Interviewer: The target is a bacterial AtuA-like ferredoxin-fold domain-containing protein.

Target sequence: MKIKLGSIASSRSGDKGKNTNVGVIFNSQEAYDWSKKYLSSLMVKEYFSDFVKGDVLRYELDNLLSLNFILEDSLGGGGSDSLLNDAQGKTYGQAILLMEIDFPNKLKEYINE

Starting minibinder: QRRELEEEIRRLREEVEELERIILEKRREREERGDEGDDELQAEIDELLDQFFEPVGDVQMAEIRLRAQQ

The predicted pose of the binder on its target:
Amino acid sequence: MKIKLGSIASSRSGDKGKNTNVGVIFNSQEAYDWSKKYLSSLMVKEYFSDFVKGDVLRYELDNLLSLNFILEDSLGGGGSDSLLNDAQGKTYGQAILLMEIDFPNKLKEYINE
Amino acid sequence: QRRELEEEIRRLREEVEELERIILEKRREREERGDEGDDELQAEIDELLDQFFEPVGDVQMAEIRLRAQQ
């Protein structure tokens, strides 16, 4: 079934130089287990393809049911636009929750509305 | 330089593990207390989560640099 990622997770994001760090925290073990198999770096790269110039790298945080993504070369420049870059970095966290995913019907009880 | 990077990764992983432990302890405390106090504990948990993903990102960046070493 087509749902938004934010229906099974929350997020934190911020800048790391020219890169963005996006943590995605899942609301259940079952959603997290699904995410490890299906929420790939390639999906996130394609979703942000207009804005992320480099690679997307994914790390797993089993104890907190979380994935962390590094979006390489995803912010404008440094220098005088640092405040705009900080706002842009936080926007990625909100935007990733709007990504549509194909979630299994058998796990529908873990979807939060 | 490789050795310095490996030590940085180890130190950052220790920081991540300590923050993780504290977050899990606070979540457990909130569940045990029920309604009252949830707002204060949740604010503490949210602040810790904001702190937590910083060193997580640093570990990831350091690991990328380590793989790029020749």

Designer: Every structure and binding outcome discussed here is a computational prediction, not a measurement.

Interviewer: Would F53T with E63Y likely compromise the binder's hold on the target?

Designer: Yes, likely severely, so the starting design remains our reference, the best so far. Binder F53, in helix 2, rests against target R12, G23, I25, L61 and S66 and has a backbone hydrogen bond with N21, while binder E63 only grazes target Y59. The variant has no reliably placed complex. I suspect threonine is too small to replace the ring, though the swaps aren't separated.

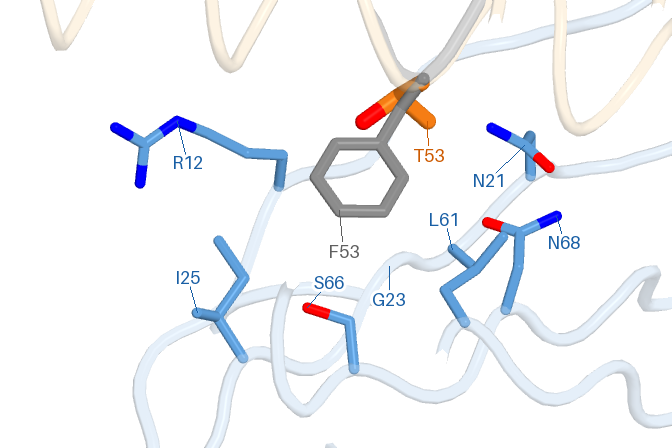
F53T laid onto the reference pose, with the old side chain gray, the new one orange, and target residues including R12, I25 and L61 blue. Throughout, dashed lines are the polar contacts of just the one model drawn; the text goes by what most predictions agree on, which may be fewer bonds.

Interviewer: What is the expected affinity change for D50N?

Designer: None to speak of, and the reference stays. Binder D50 forms a salt bridge with target R12, and the similarly sized but neutral asparagine hydrogen bonds to it instead. Binder V56 also picks up target Y59, and binder Q60 bonds to the backbone of target L57. The charge at 50 seems dispensable when a polar contact survives.

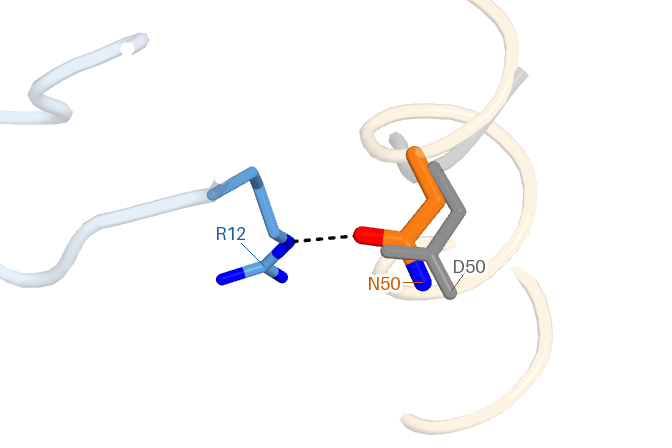
D50N beside target R12.

Interviewer: Describe the change in predicted affinity from R2E, E14A and E54D.

Designer: It rises, and this design becomes the reference. Binder positions 2 and 14, in helix 1, have no lasting contact with the target. D54 keeps the glutamate's salt bridge and backbone hydrogen bond with target K16. A shorter acid may give up less freedom on pairing, but the contacts don't show which swap helps.

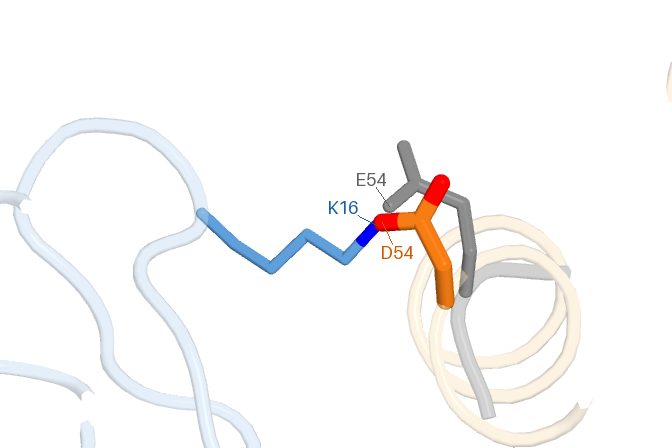
E54D beside target K16.

Interviewer: How would you describe the impact of M61L on binding?

Designer: Positive, most likely, and it is carried forward. The binder's methionine, in helix 2, lies against target I70. Leucine keeps that and adds target K16, although binder V56 loses touch with the target's own L61. The branched side chain may fit better between the isoleucine and the lysine's hydrocarbon stem.

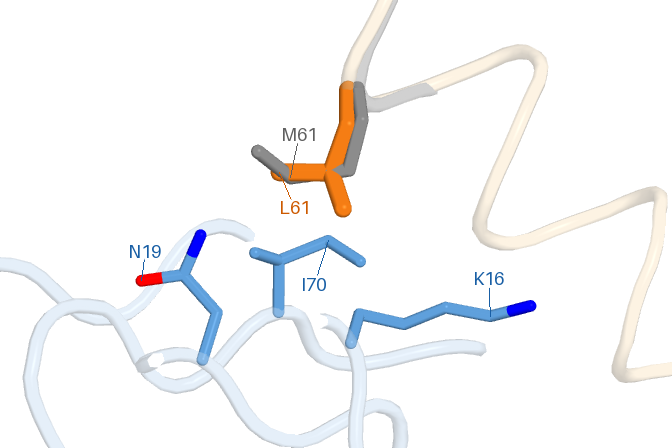
M61L with target K16, N19 and I70.

Interviewer: Quick sanity check on I23Y, D50A and F53A: gain, loss, or wash?

Designer: A large predicted loss, so none is kept. In the reference, binder I23 touches target L64, binder D50 pairs with target R12, and binder F53 covers the strand surface around target G23 and I25. The variant finds no dependable binding position. The alanines remove both a charge and a broad ring, and the bulkier tyrosine could add to the trouble.

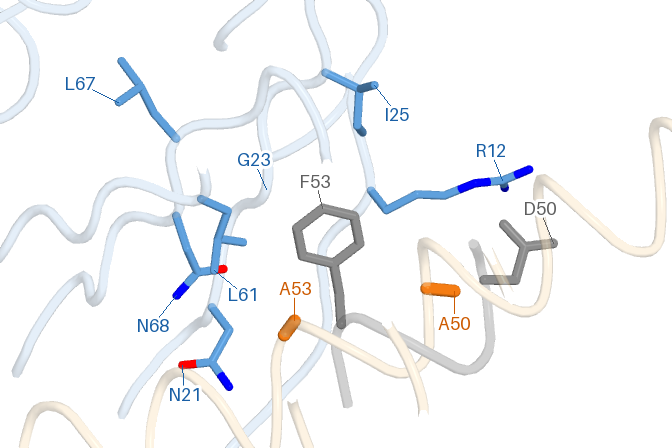
F53A and D50A with target residues including R12, G23, I25 and L61.

Interviewer: Would L49A with V56G bind any differently from the reference?

Designer: Yes, far more weakly by prediction, and the reference stands. Binder L49 normally meets target I25, and binder V56 meets target N68. With both trimmed, the binder's placement becomes uncertain. Lost nonpolar surface is one plausible cause, and glycine's tendency to loosen a helix is another.

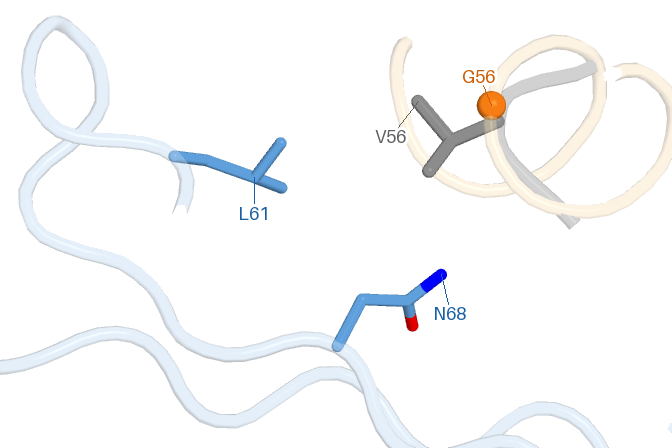
V56G with target L61 and N68.

Interviewer: Would L49F, F53Y and L61W likely compromise the binder's hold?

Designer: Yes, likely by a lot, so they are dropped. Each enlarges a side chain already against the target: binder L49 on target I25, binder F53 over target G23, and binder L61 on target K16 and I70. No convincing complex emerges. Crowding could be responsible, as could burying tyrosine's hydroxyl without a partner.

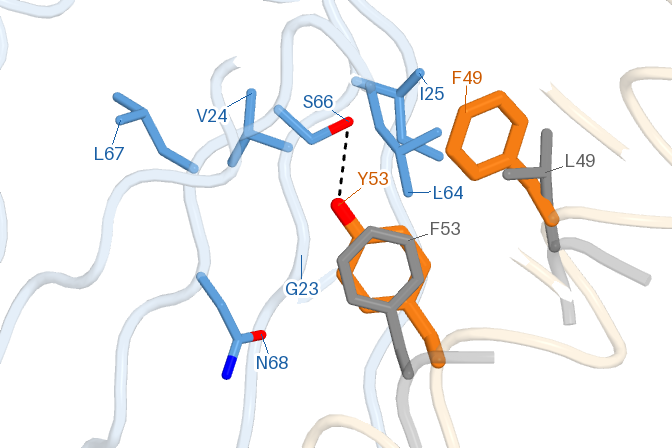
F53Y and L49F with target residues including G23, I25, L64 and S66.

Interviewer: What affinity change is expected from R27E, D46K and F53K?

Designer: A large decrease, leaving the reference as it is. Binder R27 only brushes target I25 and L64, but D46K turns a salt-bridge partner of target R12 into a like charge. F53K puts another positive charge where the ring lay against that arginine and its nonpolar neighbours. Repulsion and charge burial are reasonable guesses, as the variant has no trustworthy pose to inspect.

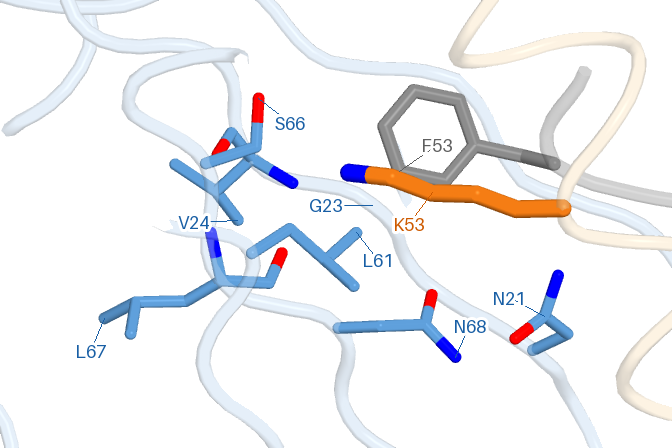
F53K laid onto the reference pose, with target residues including G23, L61 and S66.

Interviewer: Describe what L24I, D46H and L49I do to predicted affinity.

Designer: It falls steeply, and they are set aside. Binder I24 keeps target N63 but loses L64, and binder H46 gives up the salt bridge to target R12. Binder I49 still reaches target I25, while binder Q60 slips off target I70. Isoleucine branches closer to the backbone than leucine, which may alter the fit, but the missing acid could matter as much.

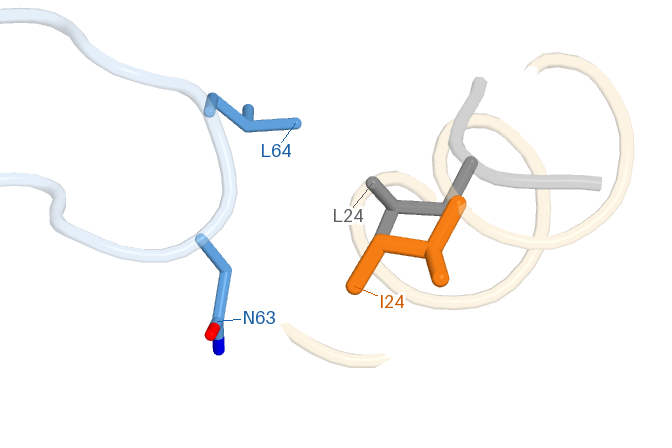
L24I with target N63 and L64.

Interviewer: How would you describe the impact of G57N, D58L and L61T?

Designer: Strongly negative, most likely, so the reference holds. Binder N57 gains packing against target N21, which glycine only skimmed. However, binder L58 cannot form the salt bridge to target K16, and binder T61 leaves K16 and hardly reaches target I70. Binder F53 trades target S66 for N68, and the backbone hydrogen bonds of binder F53 and D54 vanish. This stretch of helix 2 seems to sit differently.

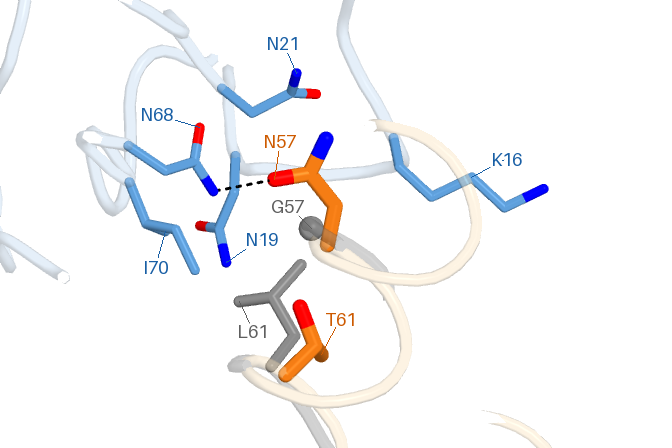
G57N and L61T with target residues including K16, N21 and I70.

Interviewer: F53M, D54N and D58Y: gain, loss, or wash?

Designer: A heavy loss in predicted binding, and nothing carries forward. Binder D54 and D58 both pair with target K16, and this design neutralizes both. It also exchanges the flat F53 ring for a flexible chain. The bound arrangement is unresolved, so I can't divide the blame between charge and shape.

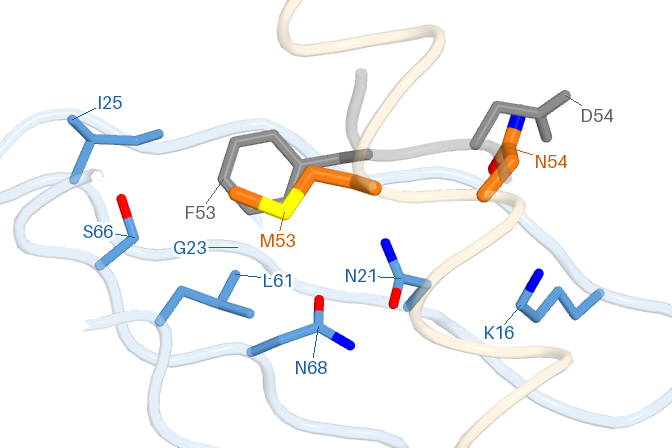
F53M and D54N with target residues including K16, G23, I25 and L61.

Interviewer: Would E4R with V59L bind any differently from the reference?

Designer: Yes, it is predicted to bind more strongly, making it the new reference. Neither binder position, 4 in helix 1 or 59 in helix 2, holds a target contact before or after, although binder F53 adds one with target N68. Leucine favors helices more than valine does, so it may steady helix 2, but that is only an inference.

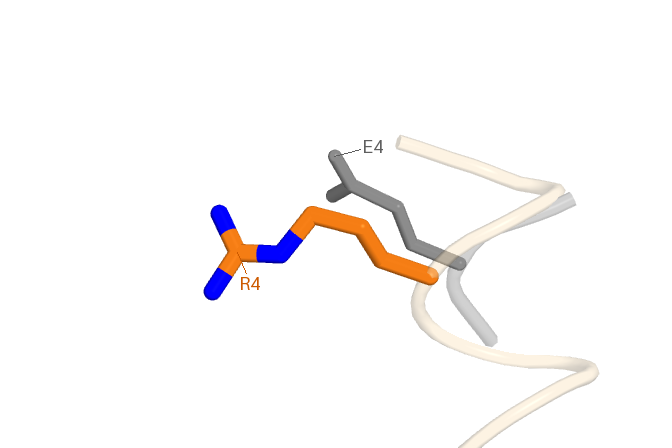
E4R, with no target residue near enough to draw.

Interviewer: Would L5V, E8R and E17A likely compromise the hold?

Designer: Unlikely; it probably stays the same, and so does the reference. These helix 1 positions stay off the target with either set of side chains. Binder E20 gains a hydrogen bond to target N63, without an evident benefit.

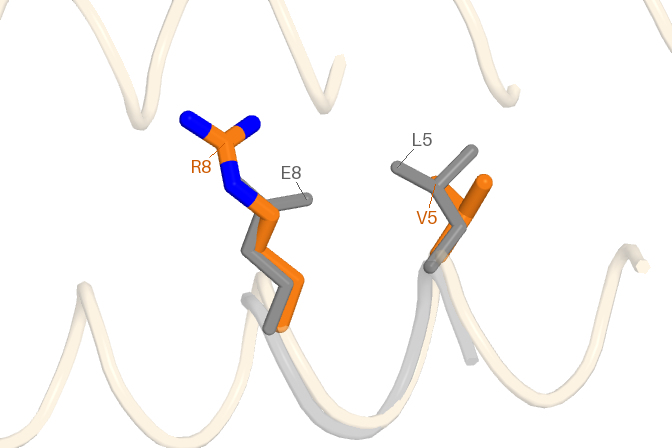
L5V and E8R, with no target residue near enough to draw.

Interviewer: What is the expected affinity change for L5V alone?

Designer: Essentially none, so it isn't kept. Neither leucine nor valine engages the target from binder position 5, which probably explains why the smaller side chain is tolerated.

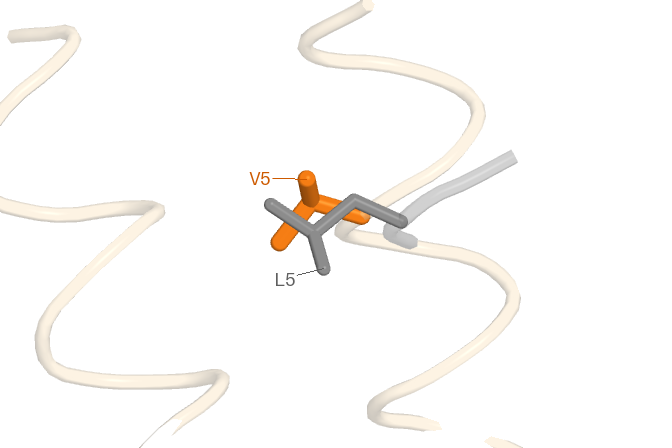
L5V, with no target residue within drawing range.

Interviewer: Describe the change in predicted affinity from Q51R.

Designer: It holds steady, and the reference is unchanged. Binder position 51 lies among the interface residues of helix 2, but neighbours along a helix point in different directions, and neither side chain settles on the target. The bond from binder E20 to target N63 appears again, with no clear gain.

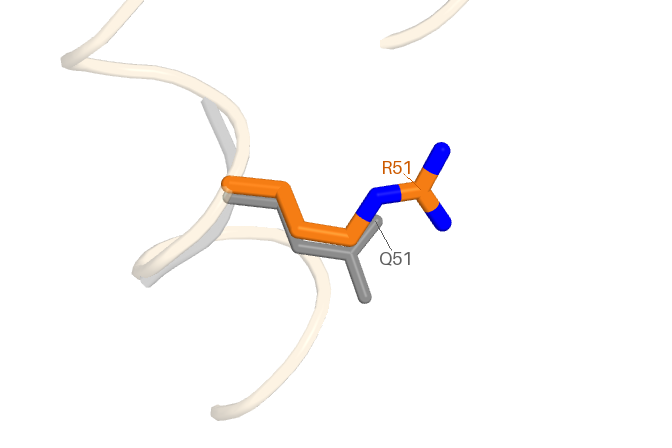
Q51R, with no target residue close enough to show.

Interviewer: How would you describe the impact of I23F, R27T and Q60M?

Designer: Negative, most likely, so the reference stays. Binder F23 still meets target L64, and binder T27 loses the arginine's glancing contact. Binder M60 keeps target Y59, N68 and I70 and spreads onto L57 and R58, but lacks glutamine's hydrogen bond to N68. Elsewhere, binder V56 gains packing while binder L24, D50 and D58 lose some. The added surface may not repay the lost bond, though Q60M isn't isolated.

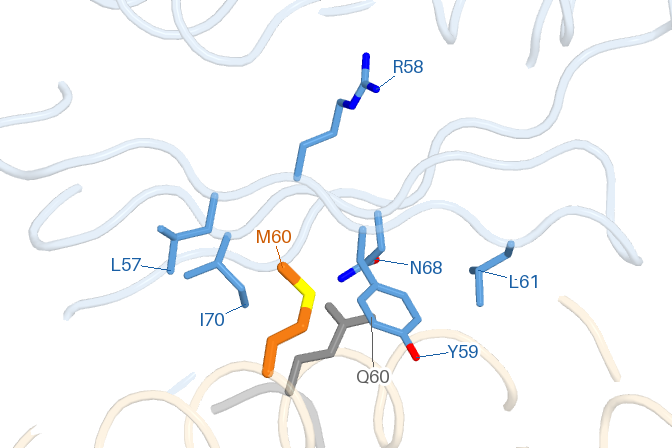
Q60M with target residues including L57, Y59, N68 and I70.

Interviewer: Quick check on E20M, L24I and F52L: gain, loss, or wash?

Designer: A large computed loss, and the swaps are discarded. Binder M20 stays against target N63 and L64, but binder I24 loses N63. Binder F52 lay on target L61 and L64, whereas the smaller leucine scarcely reaches L64. Other contacts shift both ways: binder D46 gains a salt bridge to target R12, for example, while binder Q60 loses packing on target N68. Thinner coverage around the target's N63 and L64 loop is a plausible cause.

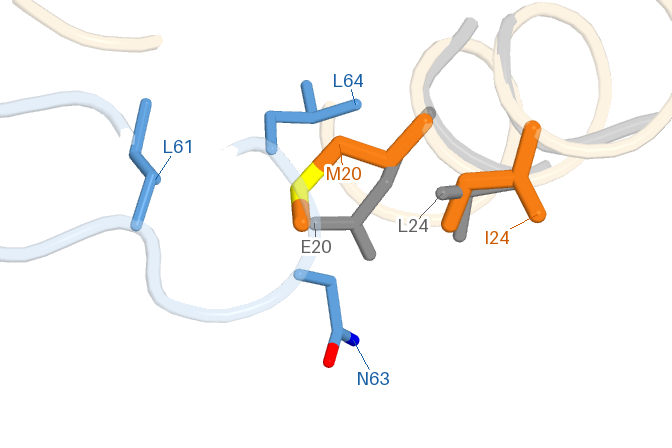
E20M and L24I with target L61, N63 and L64.

Interviewer: Would Q1S, R27Y and D35G leave it binding any differently?

Designer: Yes, more strongly by prediction, and this becomes the reference. Binder positions 1 and 35 are in loops with no sustained target contact, and binder Y27 only skims target I25 and L64, as arginine did. Binder E20 gains its hydrogen bond to target N63, and binder D46 its salt bridge to target R12. Glycine might ease the turn between the helices, but the swapped residues' own contacts don't explain the gain.

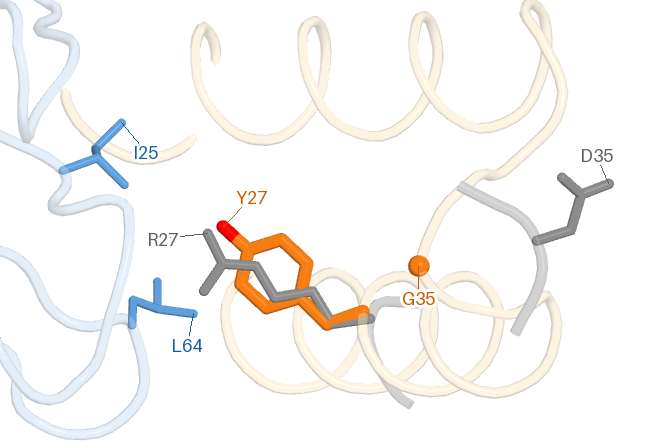
R27Y and D35G with target I25 and L64.

Interviewer: Would E20Y likely compromise the hold?

Designer: Yes, likely severely, so glutamate stays. Binder Y20 keeps the hydrogen bond to target N63 and still lies against N63 and L64. Yet binder L24 loses target L64, and binder V56 and Q60 lose their packing against target N68. The bulky ring may preserve its own contacts by nudging the rest of the binder out of place.

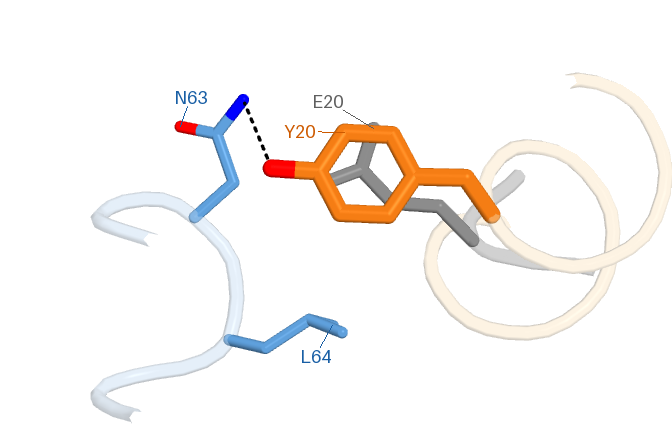
E20Y with target N63 and L64.

Interviewer: Which design comes out best overall?

Designer: The one carrying Q1S, R2E, E4R, E14A, R27Y, D35G, E54D, V59L and M61L. Its predicted binding is far better than the starting design's, and its interface is modelled with confidence.

Final sequence: SERRLEEEIRRLRAEVEELERIILEKYREREERGGEGDDELQAEIDELLDQFFDPVGDLQLAEIRLRAQQ

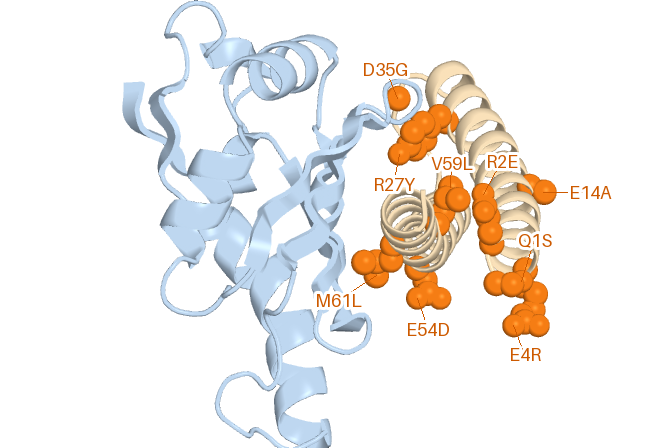
The whole final complex, with the target pale blue, the binder pale orange, and side chains that differ from the start as orange spheres.

Interviewer: What does this target want from a binder?

Designer: The predictions favor a helix laying well-sized nonpolar side chains across the target's strands. Binder F53 is central, over target G23, I25 and L61. Every design replacing it fares far worse, though always alongside other swaps. Around it, binder L49 meets target I25, binder F52 meets target L61 and L64, and binder V56 and Q60 meet target N68, the glutamine adding a hydrogen bond. Leucine at binder 61, against target K16, N19 and I70, is the only gain traced to a single swap. Binder I64 covers target L57, but is never varied.

They also favor acids beside that patch: binder D46 and D50 for target R12, with asparagine tolerated at 50, and binder D54 and D58 for target K16. From helix 1, binder E20, I23 and L24 cover the target's N63 and L64 loop.

The predictions argue against tyrosine at binder 20 and, from combined swaps, against shrinking or enlarging the central nonpolar residues, placing isoleucine at 24, or removing the acids at 46, 54 and 58. Positions off the interface or at its fringe leave more room for change, and swaps there sometimes improve predicted binding.